# Nanobody design against a TIGR04540 family protein from Tissierellia

Target sequence: MITYYKNQIDLANSLKNIIDKYWAMEVDEEEFIKYLKQVAEKNKDLLYKEGDYTTTVRQKLGVKRLGLLTKILENS

Starting nanobody, numbered sequentially along the chain: QVQLVESGGGSVQAGGSLRLSCAASGYTSLIVGMGWFRQAPGKEREGVAALEIFPGTTYYADSVKGRFTVSLDNAKNTVYLQMNSLKPEDTALYYCAAARGPLDGGIDPSDFAYWGQGTQVTVSA

Predicted structure:
Amino acid sequence: MITYYKNQIDLANSLKNIIDKYWAMEVDEEEFIKYLKQVAEKNKDLLYKEGDYTTTVRQKLGVKRLGLLTKILENS
Amino acid sequence: QVQLVESGGGSVQAGGSLRLSCAASGYTSLIVGMGWFRQAPGKEREGVAALEIFPGTTYYADSVKGRFTVSLDNAKNTVYLQMNSLKPEDTALYYCAAARGPLDGGIDPSDFAYWGQGTQVTVSA
Repeated sequence: MITYYKNQIDLANSLKNIIDKYWAMEVDEEEFIKYLKQVAEKNKDLLYKEGDYTTTVRQKLGVKRLGLLTKILENS
Repeated sequence: QVQLVESGGGSVQAGGSLRLSCAASGYTSLIVGMGWFRQAPGKEREGVAALEIFPGTTYYADSVKGRFTVSLDNAKNTVYLQMNSLKPEDTALYYCAAARGPLDGGIDPSDFAYWGQGTQVTVSA
């Protein structure tokens, strides 16, 4: 799976898609968590601006996906 | 591996109150909803109350609206059920449950992946 992205839209789409696949039981739980943590680490400048999620990520994911992502990243 | 442990069950006279607690432990990062179900002897398990952690939306069975309140202490991974104005018909084994995905606007047991052992609530006339 791709873990390094060129722009915020591609990052946000990938995060949305993998979370949706996880909720559909199409992705192994361990792989899902590992991927999210790796992507967040490798793409900090696209994911965050001034300590908050970027507007593109926030808008594309929505409150439920963003909440799950935040919970996973805070437990790393 | 998520473990759910209920507490706070017991016996009370009709009109009384009880507060149930359910502590989640283990790998709780993936939990996005928590709820309460109950089962009386010889009856099907039914949904009582549930909460979506994000954005905090709550759902209630019609039979308990206005009497029961579900709430969450997210820092402690603990969900509560405050039960007021208890009736004999509330007598049941109460189960805590946790969801990995969205609740789809309801309290459907098929949305819940993890279950507690249950705590007995008995309401005498």

All structures and effects on binding described here come from a prediction model, and none is a laboratory measurement.

## Contacts of the three binder loops

Candidate 1 changes valine 32 to phenylalanine in CDR1, and the modelled interface deteriorates. Val32 rests against target Leu68, whereas the mutant cannot be placed on the target with confidence. A rigid aromatic ring may be too bulky for this spot. The starting sequence remains the working design.

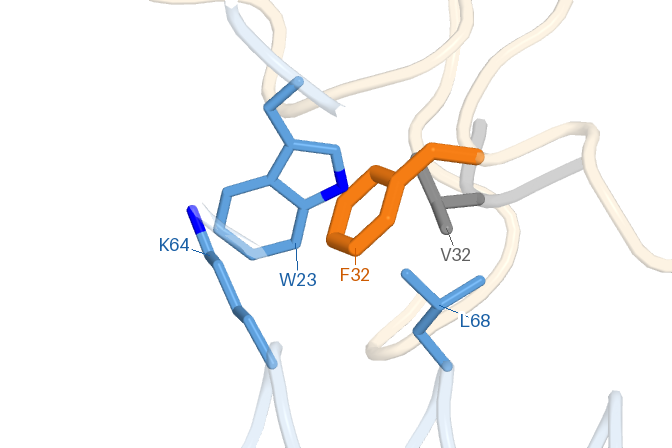
Valine 32 to phenylalanine near target Trp23, Lys64 and Leu68, with the old side chain in gray, the new one in orange and target residues in blue. In every panel, a dashed line is a polar contact in that particular model; the text goes by what most predictions agree on, which may be fewer bonds.

Candidate 2 combines isoleucine 31 to tyrosine in CDR1 with arginine 100 to aspartate in CDR3, and the modelled interface deteriorates sharply. In the working design, the backbone of Ile31 hydrogen-bonds to target Lys71, while Arg100 lies against target Tyr22 and hydrogen-bonds to both Tyr22 and Trp23. No reliable pose emerges for the mutant. Aspartate shortens the side chain and reverses its charge, but its effect cannot be separated from that of the tyrosine. Neither is kept.

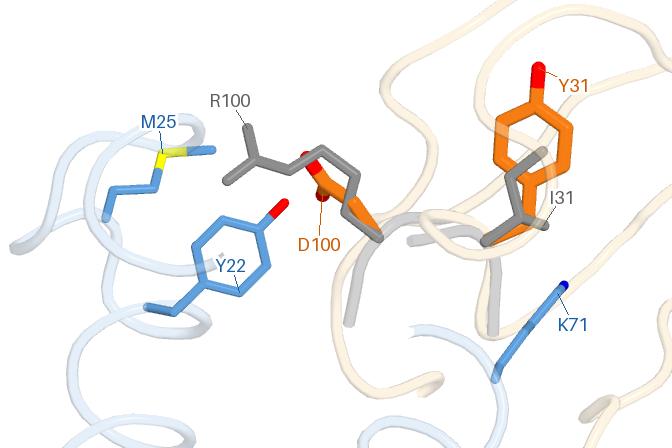
Isoleucine 31 to tyrosine and arginine 100 to aspartate, overlaid on the earlier pose with target Tyr22, Met25 and Lys71.

Candidate 3 pairs valine 32 to leucine with arginine 100 to tyrosine. The modelled interface deteriorates severely, and the pair is discarded. The mutations alter the contact with target Leu68 and those with Tyr22 and Trp23 at once, and the binder's placement becomes uncertain, so either could be responsible.

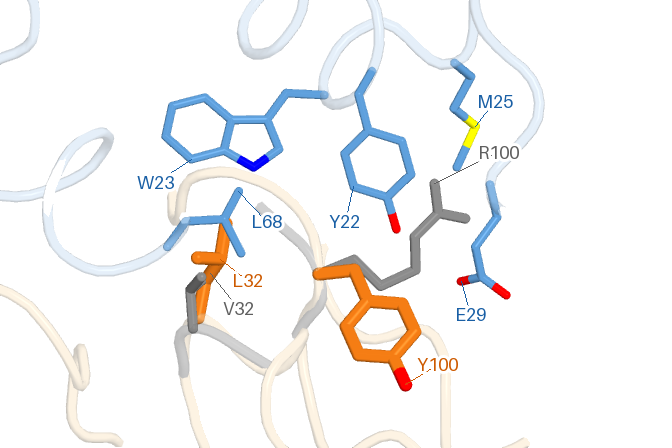
Valine 32 to leucine and arginine 100 to tyrosine, overlaid on the earlier pose with target Tyr22, Trp23, Met25, Glu29 and Leu68.

With glycine 101 to aspartate and tyrosine 114 to phenylalanine, both in CDR3, candidate 4 shows a large deterioration of the modelled interface and is dropped. The original residues only graze target Trp23 and Glu29, respectively, yet the mutant has no dependable pose. Such light contacts do not explain the loss, although glycine may matter for the shape of the loop.

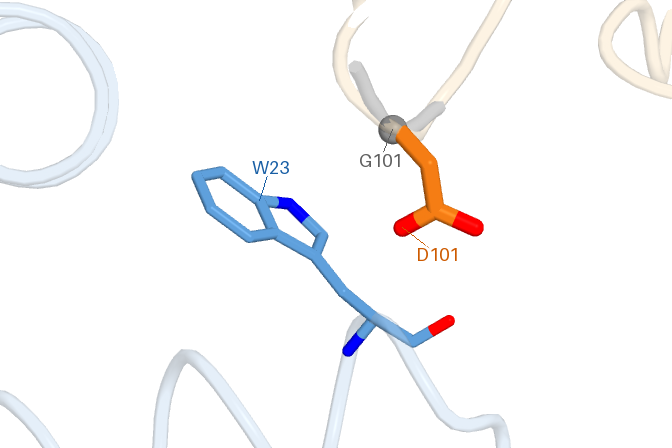
Glycine 101 to aspartate, overlaid on the earlier pose beside target Trp23.

Candidate 5 changes leucine 30 to tryptophan in CDR1, and the modelled interface deteriorates greatly. Leu30 sits among target Tyr22, Glu29, Phe32, Ile33 and Ile72, a largely hydrophobic pocket. With tryptophan the model finds no convincing arrangement, which suggests that the pocket has little room for a double ring. Leucine stays.

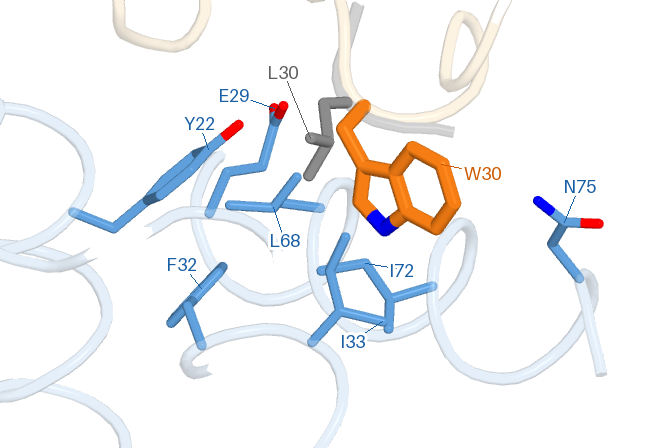
Leucine 30 to tryptophan among target Tyr22, Glu29, Phe32, Ile33, Leu68, Ile72 and Asn75.

In candidate 6, proline 55 to glutamine in CDR2 causes the modelled interface to deteriorate sharply. Pro55 lies against target Val63, while the mutant's position is unresolved. Glutamine may give up both a small nonpolar contact and the backbone restraint of the proline ring. Proline is retained.

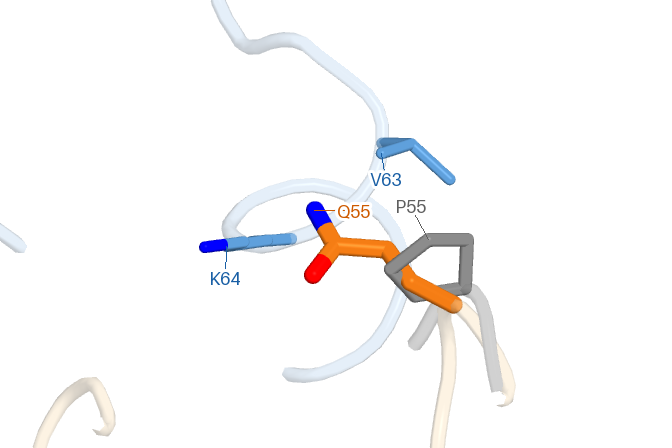
Proline 55 to glutamine, overlaid on the earlier pose near target Val63 and Lys64.

## CDR1 beside target Lys71, Ile72 and Asn75

Candidate 7 carries serine 29 to glutamine and arginine 100 to glutamine, and the modelled interface is essentially unchanged. Ser29 hydrogen-bonds to target Asn75, whereas Gln29 spreads across Ile33, Lys71, Ile72 and Asn75. Gln100 keeps the backbone hydrogen bond to target Trp23 and touches Met25, but lacks the arginine's contacts with Tyr22. A gain at one position may offset a loss at the other. The pair is not adopted.

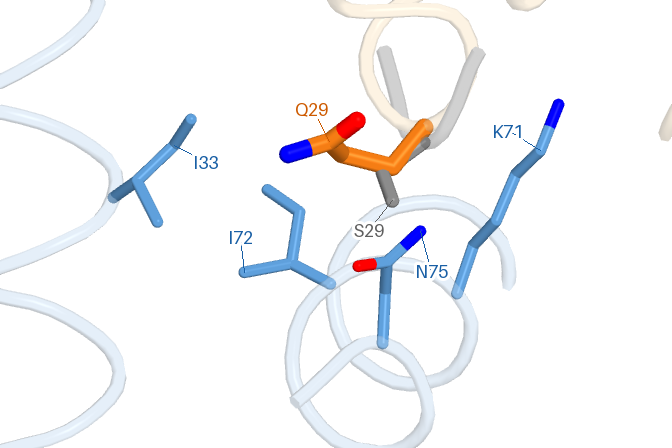
Serine 29 to glutamine beside target Ile33, Lys71, Ile72 and Asn75.

Candidate 8 changes serine 29 to leucine, and the modelled interface improves. In place of the hydrogen bond to target Asn75, Leu29 presses against Lys71, Ile72 and Asn75 and makes a backbone hydrogen bond to Lys71. Covering this helical surface appears to be worth more than serine's polar contact, even though binder Val32 loses its hold on target Leu68. This candidate becomes the working design.

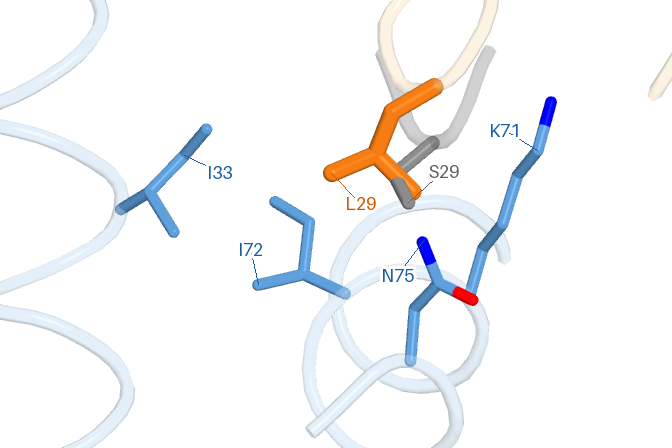
Serine 29 to leucine beside target Ile33, Lys71, Ile72 and Asn75.

The modelled interface holds steady in candidate 9, which changes leucine 29 to valine. Valine touches the same target residues without the backbone hydrogen bond to Lys71, and binder Val32 regains target Leu68. The site seems to accept either aliphatic side chain, and Leu29 stays.

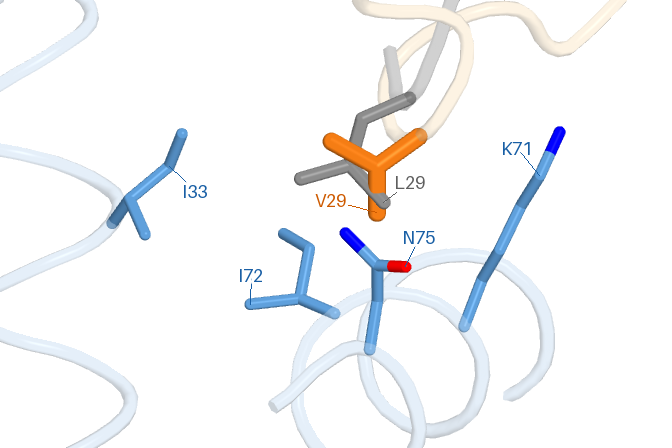
Leucine 29 to valine beside target Ile33, Lys71, Ile72 and Asn75.

## The surface around target Tyr22 and Trp23

Candidate 10 introduces valine 32 to methionine and, in CDR3, glycine 106 to threonine. The modelled interface improves, and both mutations enter the working design. Val32 only brushes target Leu68, whereas Met32 reaches Trp23, perhaps because its flexible chain can adapt where phenylalanine could not. Position 106 has no consistent target contact before or after.

The pose also shifts. Binder Leu30 trades target Glu29 for Leu68, and Arg100 settles against target Tyr22 with a hydrogen bond to its backbone. Binder Thr28 loses its backbone hydrogen bond to target Lys71, and Leu29 leaves target Ile72. Methionine supplies the direct contact, but threonine could influence the loop, so the credit belongs to the pair.

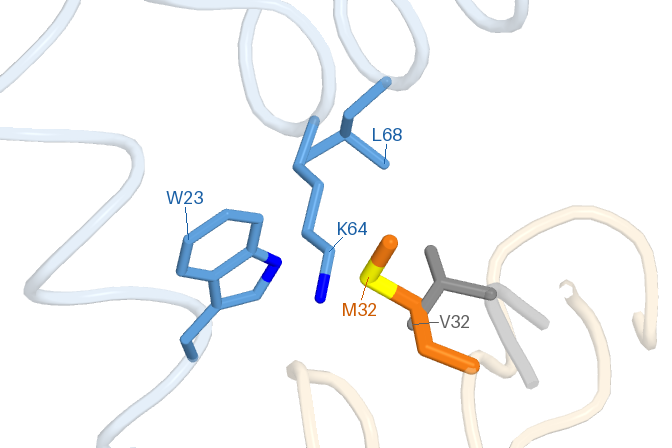
Valine 32 to methionine near target Trp23, Lys64 and Leu68.

Candidate 11 changes arginine 100 to lysine, and the modelled interface deteriorates severely. Arg100 now hydrogen-bonds to the backbones of target Tyr22 and Val27 and lies against Tyr22, Trp23 and Met25. Lysine keeps only the packing with Tyr22 and the bond from its own backbone to Trp23, while binder Met32 also loses target Trp23. Since the charge is conserved, this pose probably depends on arginine's flat guanidinium group, which can donate hydrogen bonds in several directions. Arginine is retained.

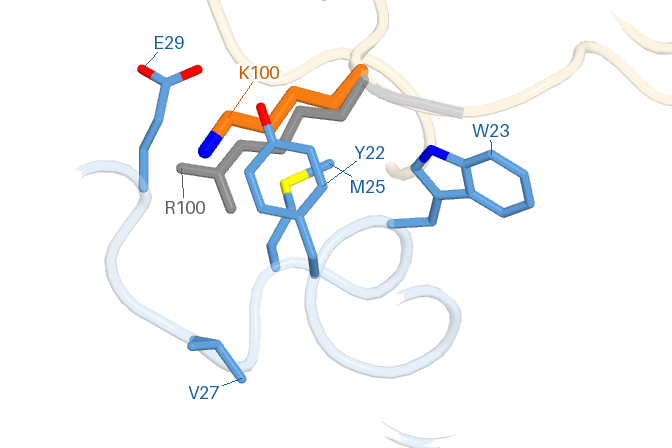
Arginine 100 to lysine among target Tyr22, Trp23, Met25, Val27 and Glu29.

Candidate 12 combines leucine 30 to arginine with arginine 100 to lysine. The modelled interface deteriorates greatly, no trustworthy pose is found, and neither mutation is kept. Leu30 is enclosed by target Ile33, Leu68, Lys71 and Ile72, an unpromising setting for a positive charge. However, Lys100 alone already causes a large loss, so the cost of Arg30 is uncertain.

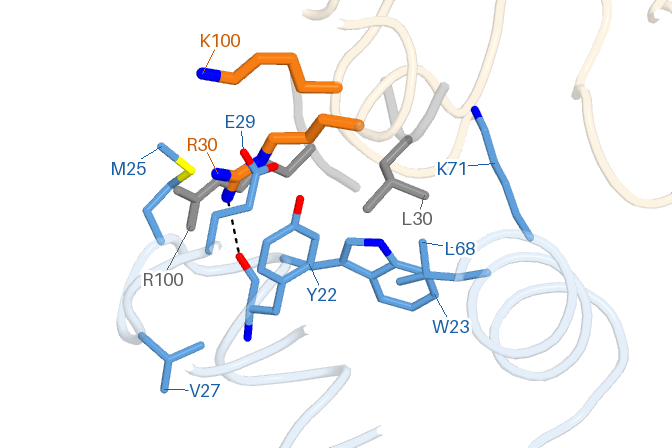
Leucine 30 to arginine and arginine 100 to lysine with target Tyr22, Trp23, Met25, Val27, Glu29, Leu68 and Lys71.

Glycine 101 to proline, in candidate 13, leaves the modelled interface about the same. Proline turns a glancing contact with target Trp23 into a firm one, but binder Met32 loses that tryptophan and Arg100 loses its bond to the target Val27 backbone. These changes appear to cancel, and glycine stays.

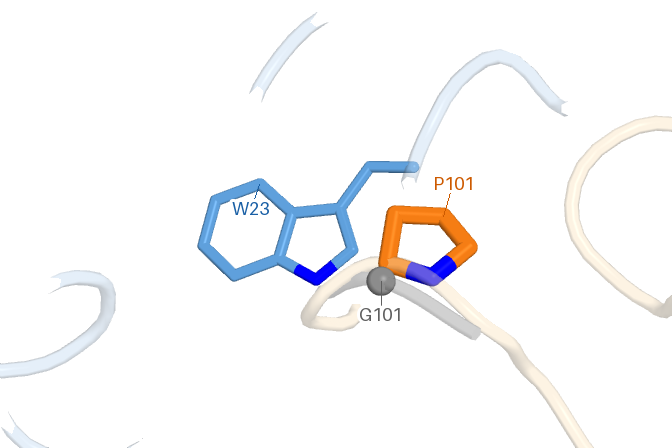
Glycine 101 to proline beside target Trp23.

## The surface around target Met25, Glu29 and Ile33

In candidate 14, tyrosine 27 to phenylalanine in CDR1 accompanies phenylalanine 112 to tyrosine in CDR3, and the modelled interface improves. Tyr27 rests on target Ile33, while Phe27 covers both Ile33 and Glu29. Position 112 only skims target Met25 with either ring, and binder Met32 adds a contact with target Lys64. Removing the hydroxyl may let ring 27 sit more snugly, although neither mutation is tested alone. Both join the working design.

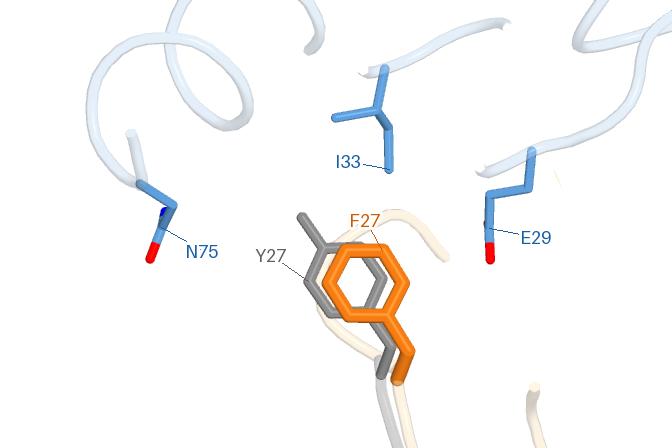
Tyrosine 27 to phenylalanine near target Glu29, Ile33 and Asn75.

Candidate 15 changes serine 110 to glutamine in CDR3, with no appreciable change in the modelled interface. Both residues make only marginal contact with target Met25, as expected of a peripheral position. Serine is kept.

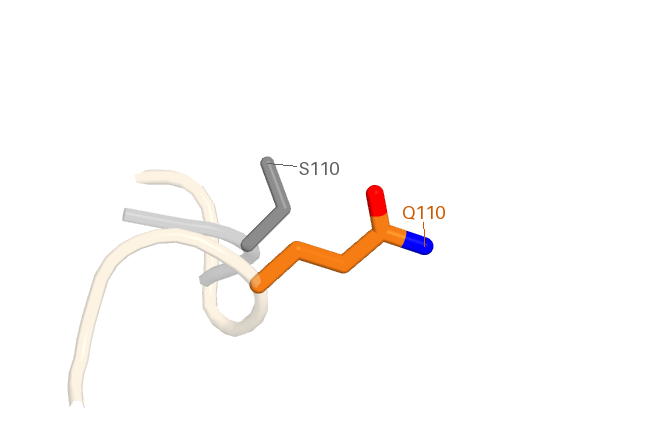
Serine 110 to glutamine, with no target residue near enough to be drawn.

The modelled interface deteriorates sharply in candidate 16, which joins phenylalanine 27 to aspartate with alanine 113 to isoleucine in CDR3. Asp27 abandons the ring's contacts with target Glu29 and Ile33, and its negative charge may be repelled by the glutamate. Ile113 touches target Met25, as alanine does. Binder Leu30, Met32 and Phe54 pick up contacts, but Leu30 loses target Lys71, and Arg100 loses its packing with target Trp23 and its bond to Val27. The missing ring is a plausible cause, though isoleucine may contribute. Both mutations are discarded.

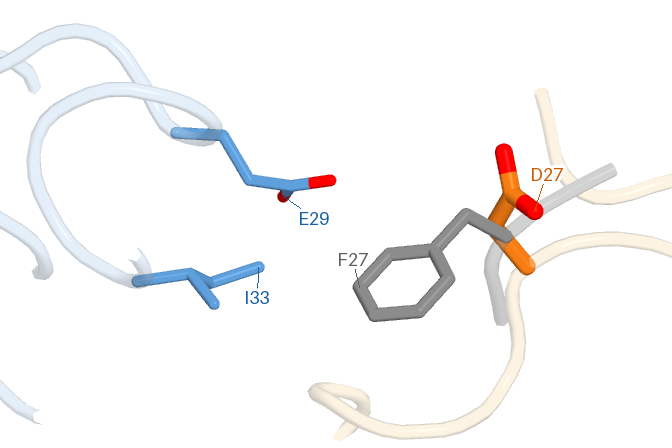
Phenylalanine 27 to aspartate beside target Glu29 and Ile33.

## CDR3 residues facing target Trp23

Candidate 17 changes glycine 101 to arginine, and the modelled interface deteriorates severely. Arg101 lies against target Trp23, which glycine hardly reaches, but the pose shifts and binder Arg100 loses both its packing and its backbone hydrogen bond there. Binder Leu30 exchanges target Lys71 for Glu29 and Phe32, and Met32 gains target Leu68. The long side chain seems to displace a more valuable neighbor, so glycine remains.

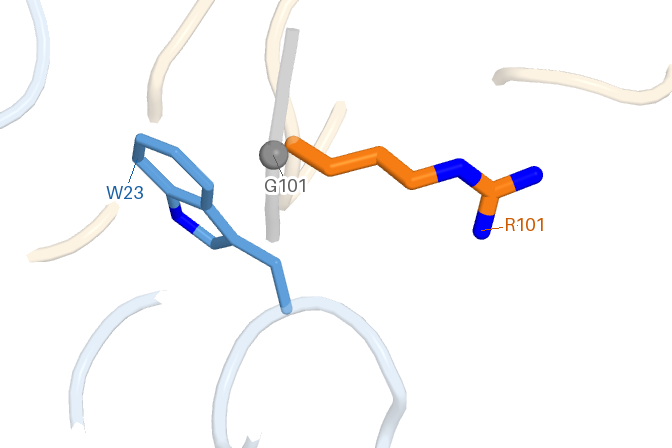
Glycine 101 to arginine beside target Trp23.

With phenylalanine 27 to serine and glycine 101 to leucine, the modelled interface of candidate 18 deteriorates, and the pair is dropped. Ser27 loses target Ile33 and only grazes Glu29. Leu101 contacts target Trp23, but the pose moves, rearranging the contacts of binder Leu29 and Leu30 and ending Arg100's packing with target Tyr22 and Trp23. Either the lost ring or the added bulk could account for the decline.

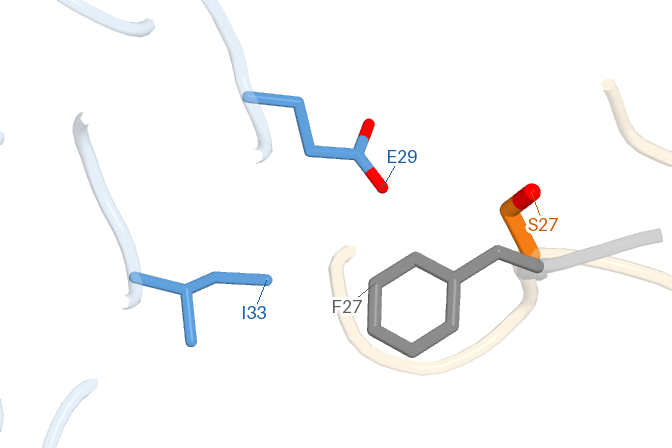
Phenylalanine 27 to serine beside target Glu29 and Ile33.

Candidate 19 changes proline 102 to glycine, and the modelled interface deteriorates greatly. Pro102 touches target Trp23 and Lys64, whereas glycine makes no lasting contact, and binder Phe27 also loses target Glu29. Proline probably provides both a nonpolar surface and a stiffer loop, and it is retained.

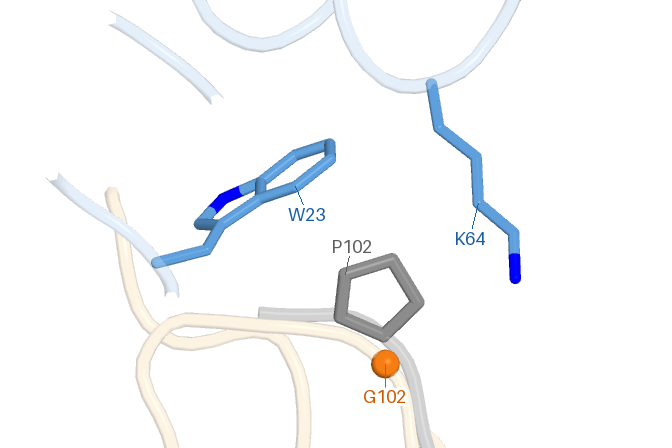
Proline 102 to glycine near target Trp23 and Lys64.

## The final design and the target's preferences

The best design overall is candidate 14: QVQLVESGGGSVQAGGSLRLSCAASGFTLLIMGMGWFRQAPGKEREGVAALEIFPGTTYYADSVKGRFTVSLDNAKNTVYLQMNSLKPEDTALYYCAAARGPLDGTIDPSDYAYWGQGTQVTVSA

It carries tyrosine 27 to phenylalanine, serine 29 to leucine, valine 32 to methionine, glycine 106 to threonine and phenylalanine 112 to tyrosine. Its modelled interface is greatly improved over the start, although the prediction is only moderately confident.

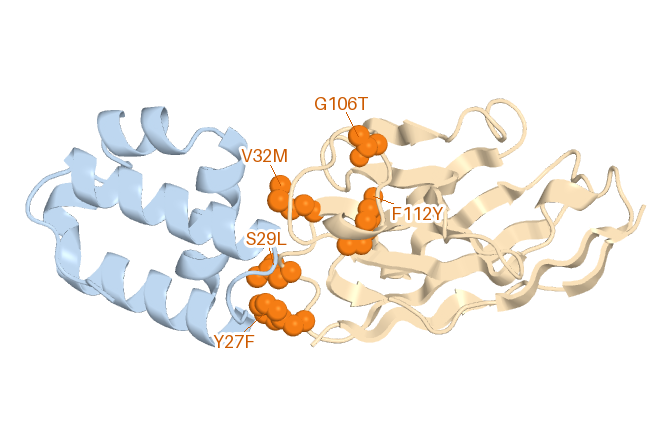
The final complex, with the target in pale blue, the binder in pale orange and side chains that differ from the start as orange spheres.

The predictions favor a nonpolar CDR1 against the target's helices. Binder position 30 suits leucine, seated among target Ile33, Leu68, Lys71 and Ile72. Position 29 takes leucine or valine beside target Lys71 and Asn75. Less certainly, because they arrive with partner mutations, position 27 suits phenylalanine over target Glu29 and Ile33, and position 32 suits methionine against target Trp23 and Lys64.

In CDR3, the predictions favor Arg100, which bonds to the backbones of target Tyr22 and Val27, and Pro102, which rests against target Trp23 and Lys64. Position 101 is best left compact, as glycine or proline. At the edge, binder Ala113 touches target Met25 and Tyr114 hydrogen-bonds to target Glu29.

The predictions disfavor large rings at binder positions 30 and 32, lysine at 100, long side chains at 101 and replacing proline with glutamine at 55 or glycine at 102. Small polar residues at 27 are also suspect. Above all, they favor added contacts that leave Arg100 undisturbed beside target Tyr22 and Trp23.